Mutating an antibody Fv against a bacterial DUF2493 domain-containing protein

The target is a bacterial DUF2493 domain-containing protein, possibly a single domain of it: MPARVIVAGSRSFNDGAHLAWSLDRLLARLDQETIILSGGARGADTLGERYAVDRGLSLMREPADWDRYGRAAGMIRNQHMSFLASHLVAFWDGTSPGTRAMIEIARNDRLQVRVVPT

The starting Fv, numbered sequentially along each chain, is: VH: EVQLVESGPALVKPTQTLTLTCSFSGFSSHSGIRMISWIRQPPGKALEWLALIDAGPNKQYITYSSSLKTRLTISKDTSKSQVVLTMTNMDPVDTATYYCARVVQIVSDGTYFDALWGRGTLVTVSS VL: QPVLTQPPSASGTPGQRVTISCSGSSSYIGRYSVSWYQQVPGTAPKLLIYGNDFRPSGVPDRFSGSKSATSASLAISGLQSEDEADYYCAASDESNPNAQVFGGGTKLTVL

The two are predicted to dock like this:
């Protein structure tokens, strides 16, 4: 019933004001209560969590299990997030391969995807 | 800017009922304000948790401090961005600053925390 | 009575690292995430740490949290004069996870 919105982007993305402004506008179009999904990585993931806390939104944290899955942990976590979610908002510079992969997973799972150029 | 504002009487006589309102501003109409807590602090003393309301779309869950539960009622006005706390049979020991806070949950691990606090309102209980 | 115990006071000098503890039973602290709040005298509390060790917007990275089975800790590195405040830990009540318990608070003095 609530919209489950993944917030993703590069680990180097650090413009929290841009993220907050973009999410305020995009989420205002939703008719639903919103839960923010975070992968727990640096950058956009962390800023998305802070946005949720600042706005009093519920969080779902899905950190990668690096100890169990090694280098595959990020991809496995991204696939699990896409399974749980209804929307993706990606802050993407057009080049980050991790963010590209997340966008592709979400589109294949038919999530509603919004890419915010950075 | 997102804000919470407590409102209510500054002075209450012993035995009277205190009614406090927590109002929200700066939130979008679609973000929903689901979970609100009340906390008090007597002058110079520690924080004391009072109550939580979790007003989900289908069901409300209300939890009170076990020591005060017979005196407390919390409700949310579904037509307003307001939560109301009522505390009966006030006594001078209930003199405190009363805060409301927006609670955030981490659904995946069940954690709750008081993310955004109002500035508080001092309630003095005296003849 | 609070089930979360904090030292009533702590002190340090600018530049030092200070640690404030929050103790409870092993089934209590080990089960639930801890949050920390800063209260500058005369102001409302402010969220400092959530989920044991995560910082919200506007909290400097010199604030950090950690948790073991029986205790949680707030560390402040590079202590500054504006860090002089009261600090509270909080966690869910063991018997009812929707209820919260605050620690008794720690008054931090910056010498």
């Amino acid at each position: 019933m609530p919209a489950r919105v993944i917030v993703a982007g590069s680990r180097s993305f650090n413009d929290g004001a841009h993220l907050a402004w973009s999410l305020d506008r995009l989420l205002a179009r939703l008719d639903q209560e919103t839960i923010i999904l975070s992968g727990g990585a640096r950058g956009a993931d962390t800023l998305g969590e802070r946005y949720a806390v600042d706005r009093g939104l519920s969080l779902m944290r899905e950190p990668a299990d690096w100890d169990r899955y090694g280098r595959a942990a990020g991809m496995i976590r991204n696939q699990h997030m896409s399974f749980l979610a209804s929307h993706l908002v990606a802050f993407w510079d057009g080049t980050s391969p991790g963010t590209r992969a997340m966008i592709e997973i979400a589109r294949n799972d038919r999530l509603q995807v919004r890419v915010v150029p950075t | 800017e997102v804000q919470l504002v407590e409102s209510g009487p500054a002075l209450v006589k012993p035995t009277q009922t205190l009614t406090l309102t927590c109002s929200f501003s700066g939130f979008s109409s679609h973000s929903g304000i689901r979970m609100i807590s009340w906390i008090r602090q007597p002058p110079g003393k520690a924080l004391e948790w009072l109550a939580l309301i979790d007003a989900g779309p289908n069901k409300q869950y209300i939890t009170y401090s076990s020591s005060l539960k017979t005196r407390l009622t919390i409700s949310k006005d579904t037509s307003k961005s307001q939560v109301v706390l009522t505390m009966t049979n006030m006594d001078p020991v209930d003199t405190a600053t009363y805060y409301c806070a927006r609670v955030v949950q981490i659904v995946s691990d069940g954690t709750y925390f008081d993310a955004l606090w109002g500035r508080g309102t001092l309630v003095t209980v005296s003849s | 009575q609070p089930v979360l115990t904090q030292p009533p006071s702590a002190s340090g000098t600018p530049g030092q690292r200070v640690t404030i503890s929050c103790s409870g039973s092993s089934s209590y602290i080990g089960r639930y995430s801890v949050s920390w709040y800063q209260q500058v005298p005369g102001t409302a509390p402010k969220l400092l740490i959530y989920g044991n060790d995560f910082r919200p917007s506007g909290v400097p990275d010199r604030f950090s949290g950690s948790k073991s089975a029986t205790s949680a800790s707030l560390a402040i590195s590079g202590l500054q004069s504006e860090d002089e405040a009261d600090y509270y830990c909080a966690a869910s009540d063991e018997s009812n996870p929707n209820a919260q318990v605050f620690g008794g608070g720690t008054k931090l003095t910056v010498l």

The structures and binding outcomes here are all predictions, with no affinity measurements behind them.

VH Arg102, in CDR-H3, lies against the target's Arg55 and Gly56 and hydrogen-bonds to that arginine's backbone. What does VH R102G do? It is expected to reduce affinity greatly, so the starting design remains the incumbent. The variant cannot be placed reliably on the target, probably because glycine has no side chain to supply either contact.

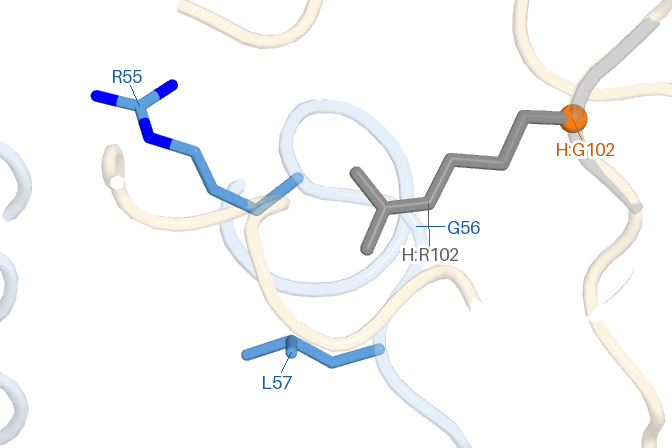
VH R102G, overlaid on the earlier pose near target Arg55, Gly56 and Leu57, with the old side chain gray, the new orange and the target's residues blue. Throughout, dashed lines are the polar contacts of just the one model drawn; the text follows the consensus of the predictions, so the two can differ.

The framework residue VL Tyr50 hydrogen-bonds to the target's Glu49 and rests on its Val53. How does VL Y50E fare? A large reduction in affinity is expected, and the mutation is dropped. No dependable binding mode emerges. Glutamate gives up the ring that covers the valine and probably brings negative charge too close to the target's own.

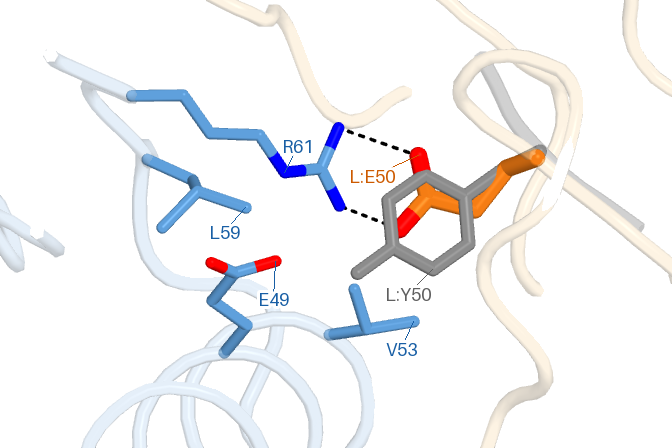
VL Y50E with target Glu49, Val53, Leu59 and Arg61.

VH Arg34 forms a salt bridge with the target's Glu33, while VH Ile106 leans on the target's Arg61. What follows from VH R34L+I106L? The pair is expected to reduce affinity sharply and is discarded. The variant's placement is uncertain. Leucine cannot make the salt bridge and branches differently from isoleucine, but the effects cannot be separated.

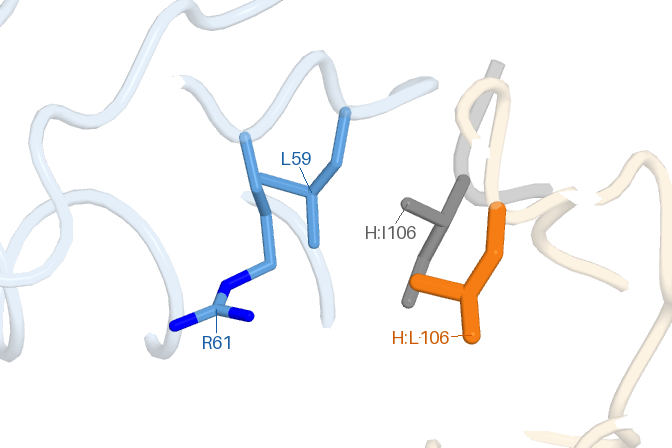
VH I106L, overlaid on the earlier pose beside target Leu59 and Arg61.

VH Ile33, in CDR-H1, has no consistent contact with the target. What is the effect of VH I33Y? It is expected to enhance affinity, and this variant becomes the incumbent. The tyrosine only grazes the target's Gly56, but VH His30 gains hydrogen bonds to the backbone of target Leu27 and Leu30, while VH Arg102 loses its bond to target Arg55. The benefit may be indirect, through a better-seated CDR-H1.

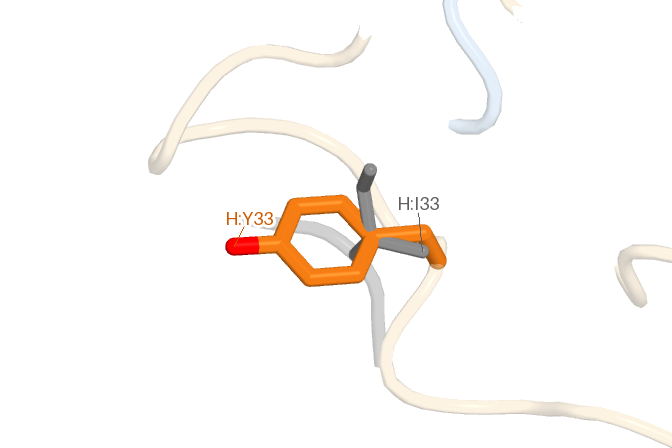
VH I33Y, with no target residue near enough to draw.

VH His30 now both packs against and hydrogen-bonds to the target's Leu27 and Leu30. What happens with VH H30V? The mutation is expected to reduce affinity, so histidine stays. Valine packs against target Leu27 and Leu57, and VH Val107 picks up target Leu59. These nonpolar contacts apparently do not make up for the backbone hydrogen bonds, which a valine side chain cannot form.

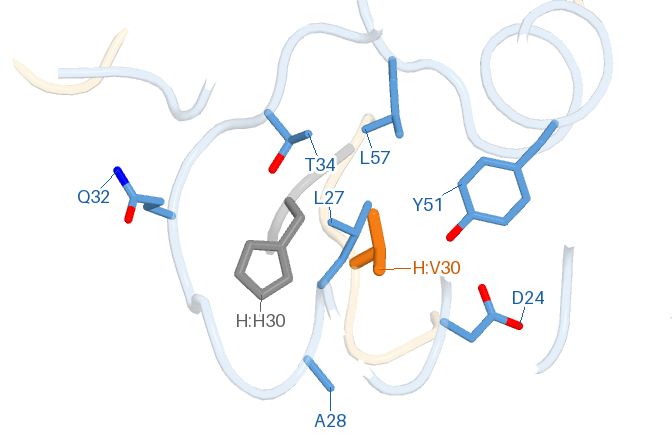
VH H30V among target residues including Leu27, Thr34 and Leu57.

VH Ser108, in CDR-H3, hydrogen-bonds to the backbone of the target's Arg61. How does VH S108D compare? Reduced affinity is expected, and the incumbent stands. Aspartate keeps that bond, and VH Arg102 and Val107 add some packing, but VH His30 loses its bonds to target Leu27 and Leu30. A negative charge near the target's Glu62 may shift the binder at the expense of CDR-H1.

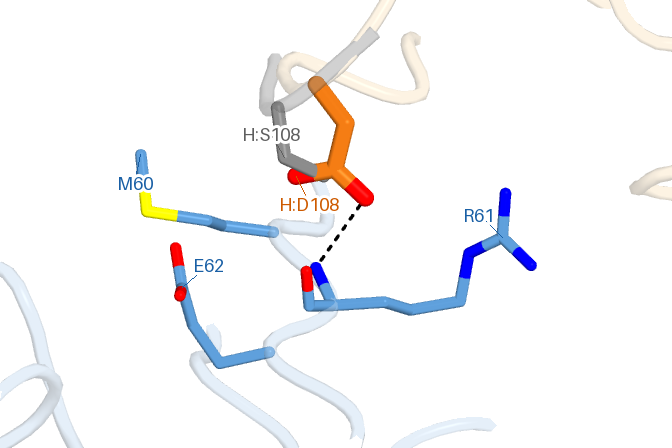
VH S108D beside target Met60, Arg61 and Glu62.

In CDR-L2, VL Ser57 hydrogen-bonds to the target's Asp54. Where does VL S57G lead? It is expected to reduce affinity and is not kept. Glycine merely brushes the target's Arg50, and although VH Val104 gains packing on target Leu59, losing the hydroxyl that pairs with the carboxylate probably costs more.

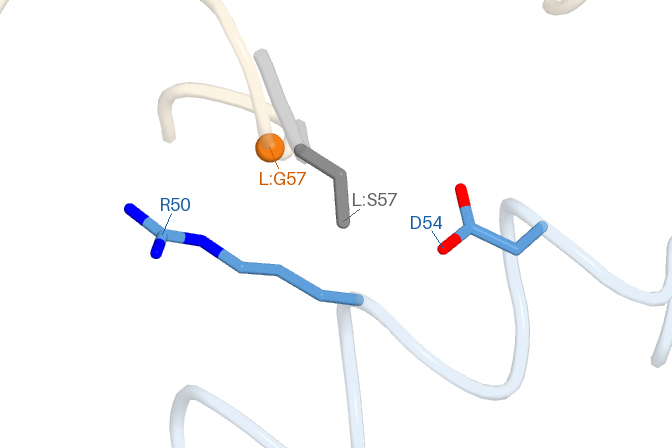
VL S57G near target Arg50 and Asp54.

VH Ala115, in CDR-H3, makes only glancing contact with the target's Val53. What comes of VH A115S? Enhanced affinity is expected, and the serine joins VH Tyr33 in the incumbent. It touches the valine just as lightly as alanine does, so the contacts do not explain the gain.

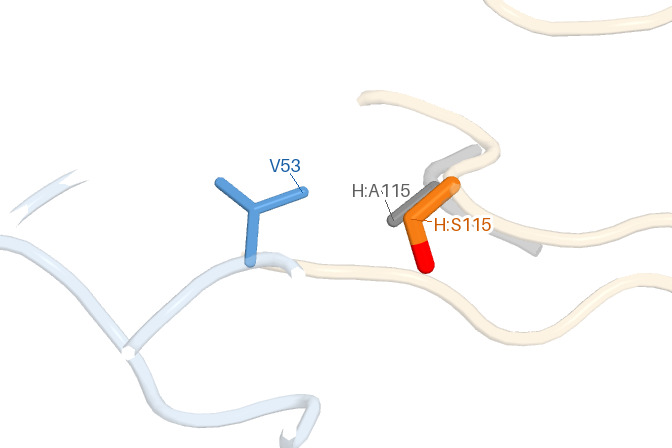
VH A115S next to target Val53.

VH Ile106 skims the target's Leu59 and Arg61, and VH Val107 pairs backbones with that leucine while packing on target Met60. VL Arg55 bonds through its backbone to the target's Arg50, placing like charges close together. How does VH I106Y+V107L with VL R55Y perform? This combination is expected to reduce affinity greatly and is set aside.

The new contacts look attractive: VH Tyr106 packs on target Leu59 and Arg61 and hydrogen-bonds to the latter, VH Leu107 also reaches target Ile35, and the backbone bonds survive. VL Phe54 does lose its packing on target Glu49, but the contacts hardly account for so large a drop, and no single mutation can be blamed.

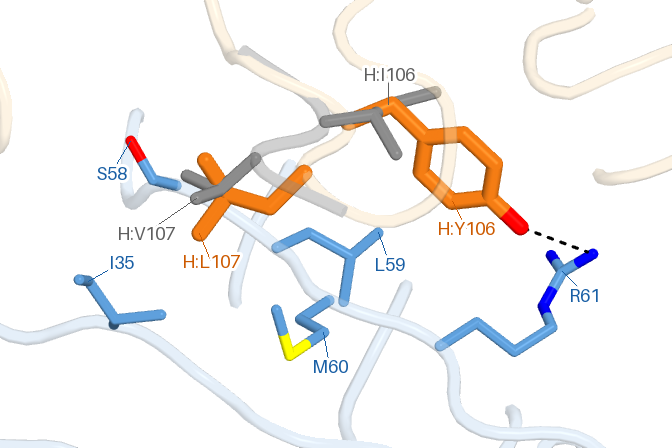
VH I106Y+V107L with target Ile35, Leu59, Met60 and Arg61.

VL Tyr50 still bonds to the target's Glu49 and covers its Val53. What does VL Y50R do there? A steep reduction in affinity is expected, so tyrosine remains. The variant finds no well-defined position, even though arginine could in principle pair with glutamate. Since both charges fare badly, this spot probably needs a neutral ring that can pack and hydrogen-bond at once.

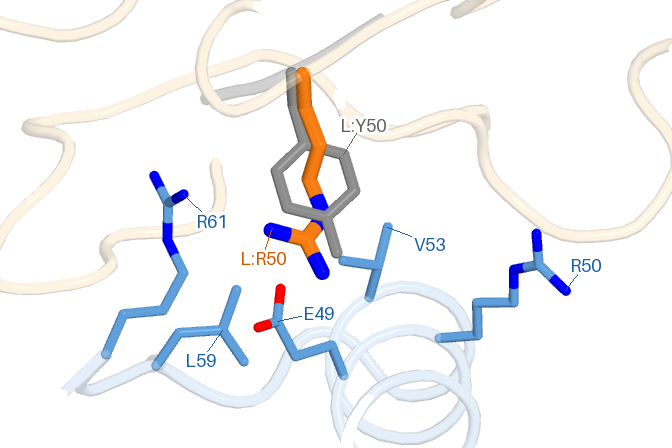
VL Y50R, overlaid on the earlier pose near target Glu49, Arg50 and Val53.

VH Gly32 brushes the target's Glu33, against which VH Tyr33 now packs. What results from VH G32A+Y33F? Affinity is expected to stay about the same, and the incumbent is retained. Alanine grazes target Arg55 and Gly56, phenylalanine makes no lasting contact, and VH Arg34 takes up packing on the target's glutamate. The tyrosine hydroxyl thus seems dispensable, at least alongside the alanine.

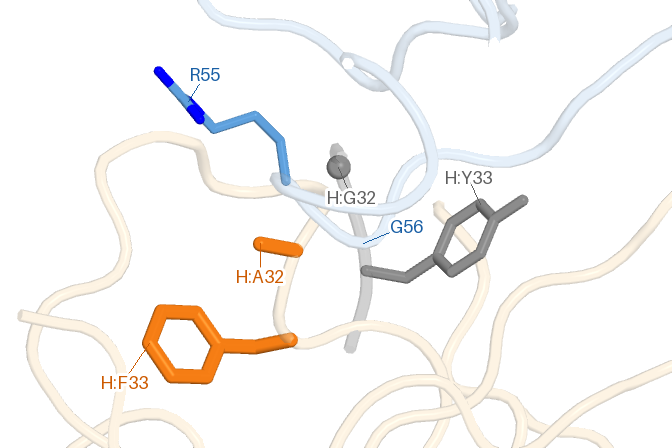
VH G32A+Y33F near target Arg55 and Gly56, with the old binder overlaid on the new pose.

VH Gln105 pairs its backbone with the target's Leu59, and VH Phe113 sits on the target's Val53. How does VH Q105E+F113Y turn out? The pair is expected to reduce affinity severely and is left behind. No trustworthy arrangement of the complex emerges. Either a new charge beside the backbone pairing or a hydroxyl at a nonpolar contact could be responsible.

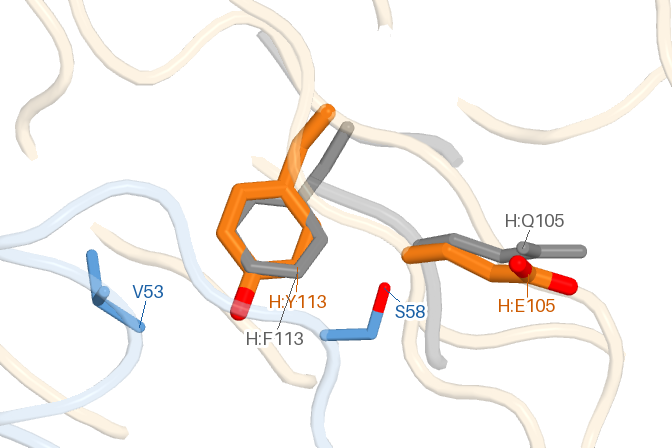
VH Q105E+F113Y with target Val53 and Ser58.

VH Ser29 has no regular partner on the target, whereas VL Phe54 packs against the target's Glu49 and Arg61. What is the result of VH S29K with VL F54M? Together they are expected to enhance affinity, and both enter the incumbent. Lysine lightly touches target Ala28, Leu30 and Asp31, and methionine only skims the ring's former partners. A positive charge near the aspartate or a more flexible side chain in CDR-L2 might help, but neither is tested alone.

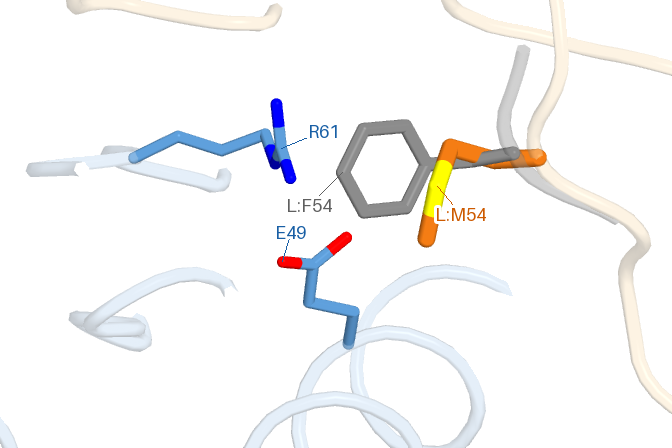
VL F54M with target Glu49 and Arg61.

In CDR-H2, VH Asp54 makes no consistent target contact and VH Pro57 just reaches the target's Glu33, while in CDR-H3, VH Gln105 pairs backbones with target Leu59. What does VH D54K+P57D+Q105H bring? The variant is expected to enhance affinity and takes over as the incumbent. Neither new CDR-H2 residue engages the target steadily, histidine preserves the backbone pairing, and VH His30 gains a bond to the backbone of target Leu30. That bond may contribute, though the credit belongs to the set.

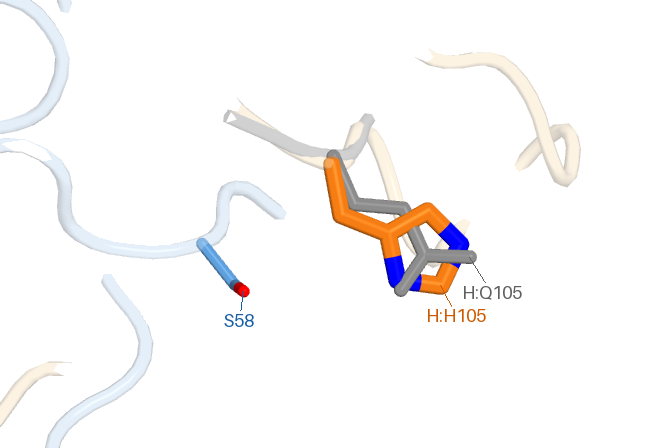
VH Q105H beside target Ser58.

VH Val107 holds the target's Leu59 by the backbone and packs on its Met60. VH Ser115 lightly touches target Val53, as does VL Pro56, which also skims target Arg50. What happens under VH V107N+S115P with VL P56G? A large reduction in affinity is expected, and none is carried forward.

Proline packs on the target's valine and glycine still brushes its arginine, but asparagine has no stable contact. VH His105, Arg102 and Val104 lose their holds on target Leu59, Asp54 and Gly56, respectively, while VH Phe27 and Ser28 move onto target Gly56 and Arg55. CDR-H3 appears to be dislodged, perhaps by the polar asparagine, the rigid proline or the changes together.

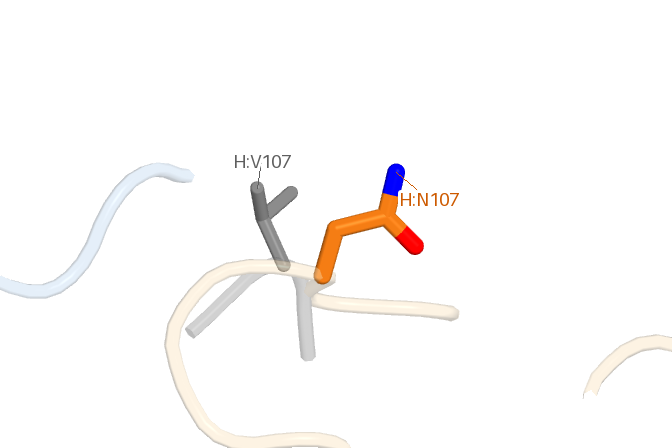
VH V107N, with the old binder overlaid on the new pose and no target residue near enough to draw.

VL Tyr32, in CDR-L1, makes no sustained contact with the target. What follows from VL Y32H? Little change in affinity is expected, so the incumbent keeps its tyrosine. Histidine also stays clear of the target, which probably explains the indifference.

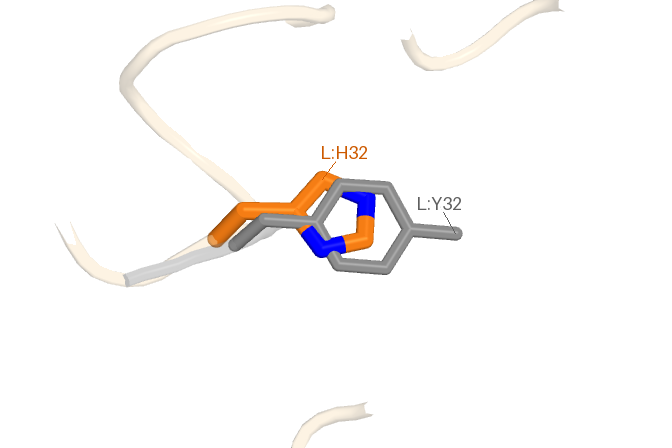
VL Y32H, with no target residue close enough to show.

VH Gly56, in CDR-H2, likewise lacks a steady target partner. How does VH G56N fare? It is expected to leave affinity essentially unchanged and is not adopted. Asparagine finds no partner either, and the loop seems to tolerate the added side chain.

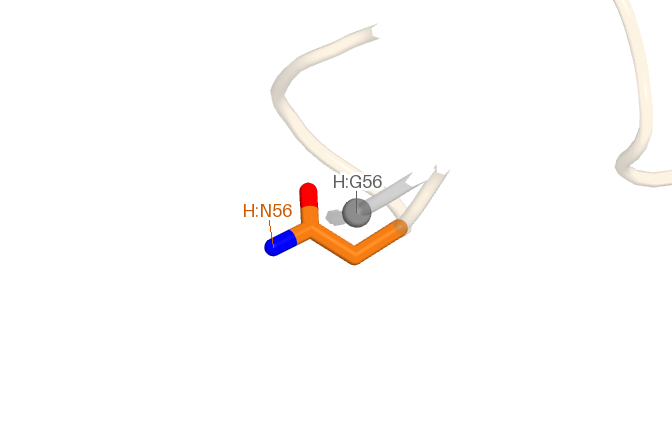
VH G56N, with no target residue in drawing range.

The best design carries VH S29K+I33Y+D54K+P57D+Q105H+A115S and VL F54M. It is expected to enhance affinity greatly over the start, and its modelled interface is well defined. Its sequence is: VH: EVQLVESGPALVKPTQTLTLTCSFSGFSKHSGYRMISWIRQPPGKALEWLALIKAGDNKQYITYSSSLKTRLTISKDTSKSQVVLTMTNMDPVDTATYYCARVVHIVSDGTYFDSLWGRGTLVTVSS VL: QPVLTQPPSASGTPGQRVTISCSGSSSYIGRYSVSWYQQVPGTAPKLLIYGNDMRPSGVPDRFSGSKSATSASLAISGLQSEDEADYYCAASDESNPNAQVFGGGTKLTVL

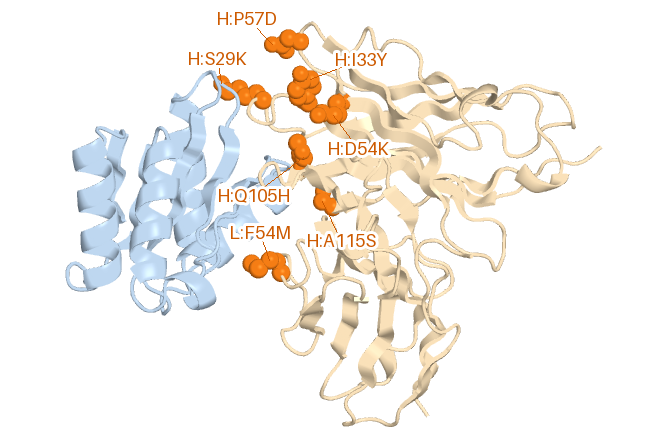
The whole final complex, with the target pale blue, the binder pale orange and side chains that differ from the start as orange spheres.

The predictions favor a CDR-H3 that lies along the target's strand from Leu59 to Arg61. VH positions 105 and 107 pair backbones with the leucine, with glutamine or histidine accommodated at 105. The best design keeps nonpolar VH Ile106 and Val107 against target Arg61 and Met60, and small, neutral VH Ser108 bonded to that arginine's backbone.

On the neighboring target helix, they favor VL Tyr50 for its hydrogen bond to Glu49 and cover of Val53, assisted by VH Phe113, and the VL Ser57 hydroxyl for target Asp54. The long VH Arg102 bonds to the backbone at that helix's end. In CDR-H1, they favor a hydrogen-bonding VH His30 against target Leu27 and Leu30, supported by an aromatic residue at VH 33.

They disfavor either charge at VL 50, aspartate at VH 108, valine at VH 30, and glycine at VH 102 or VL 57. Combinations that alter VH Val107, Ile106, Phe113 or Arg34 also warrant caution, though individual blame is unresolved. The predicted gains come from changes at lightly engaged or replaceable side chains that leave the main anchors in place.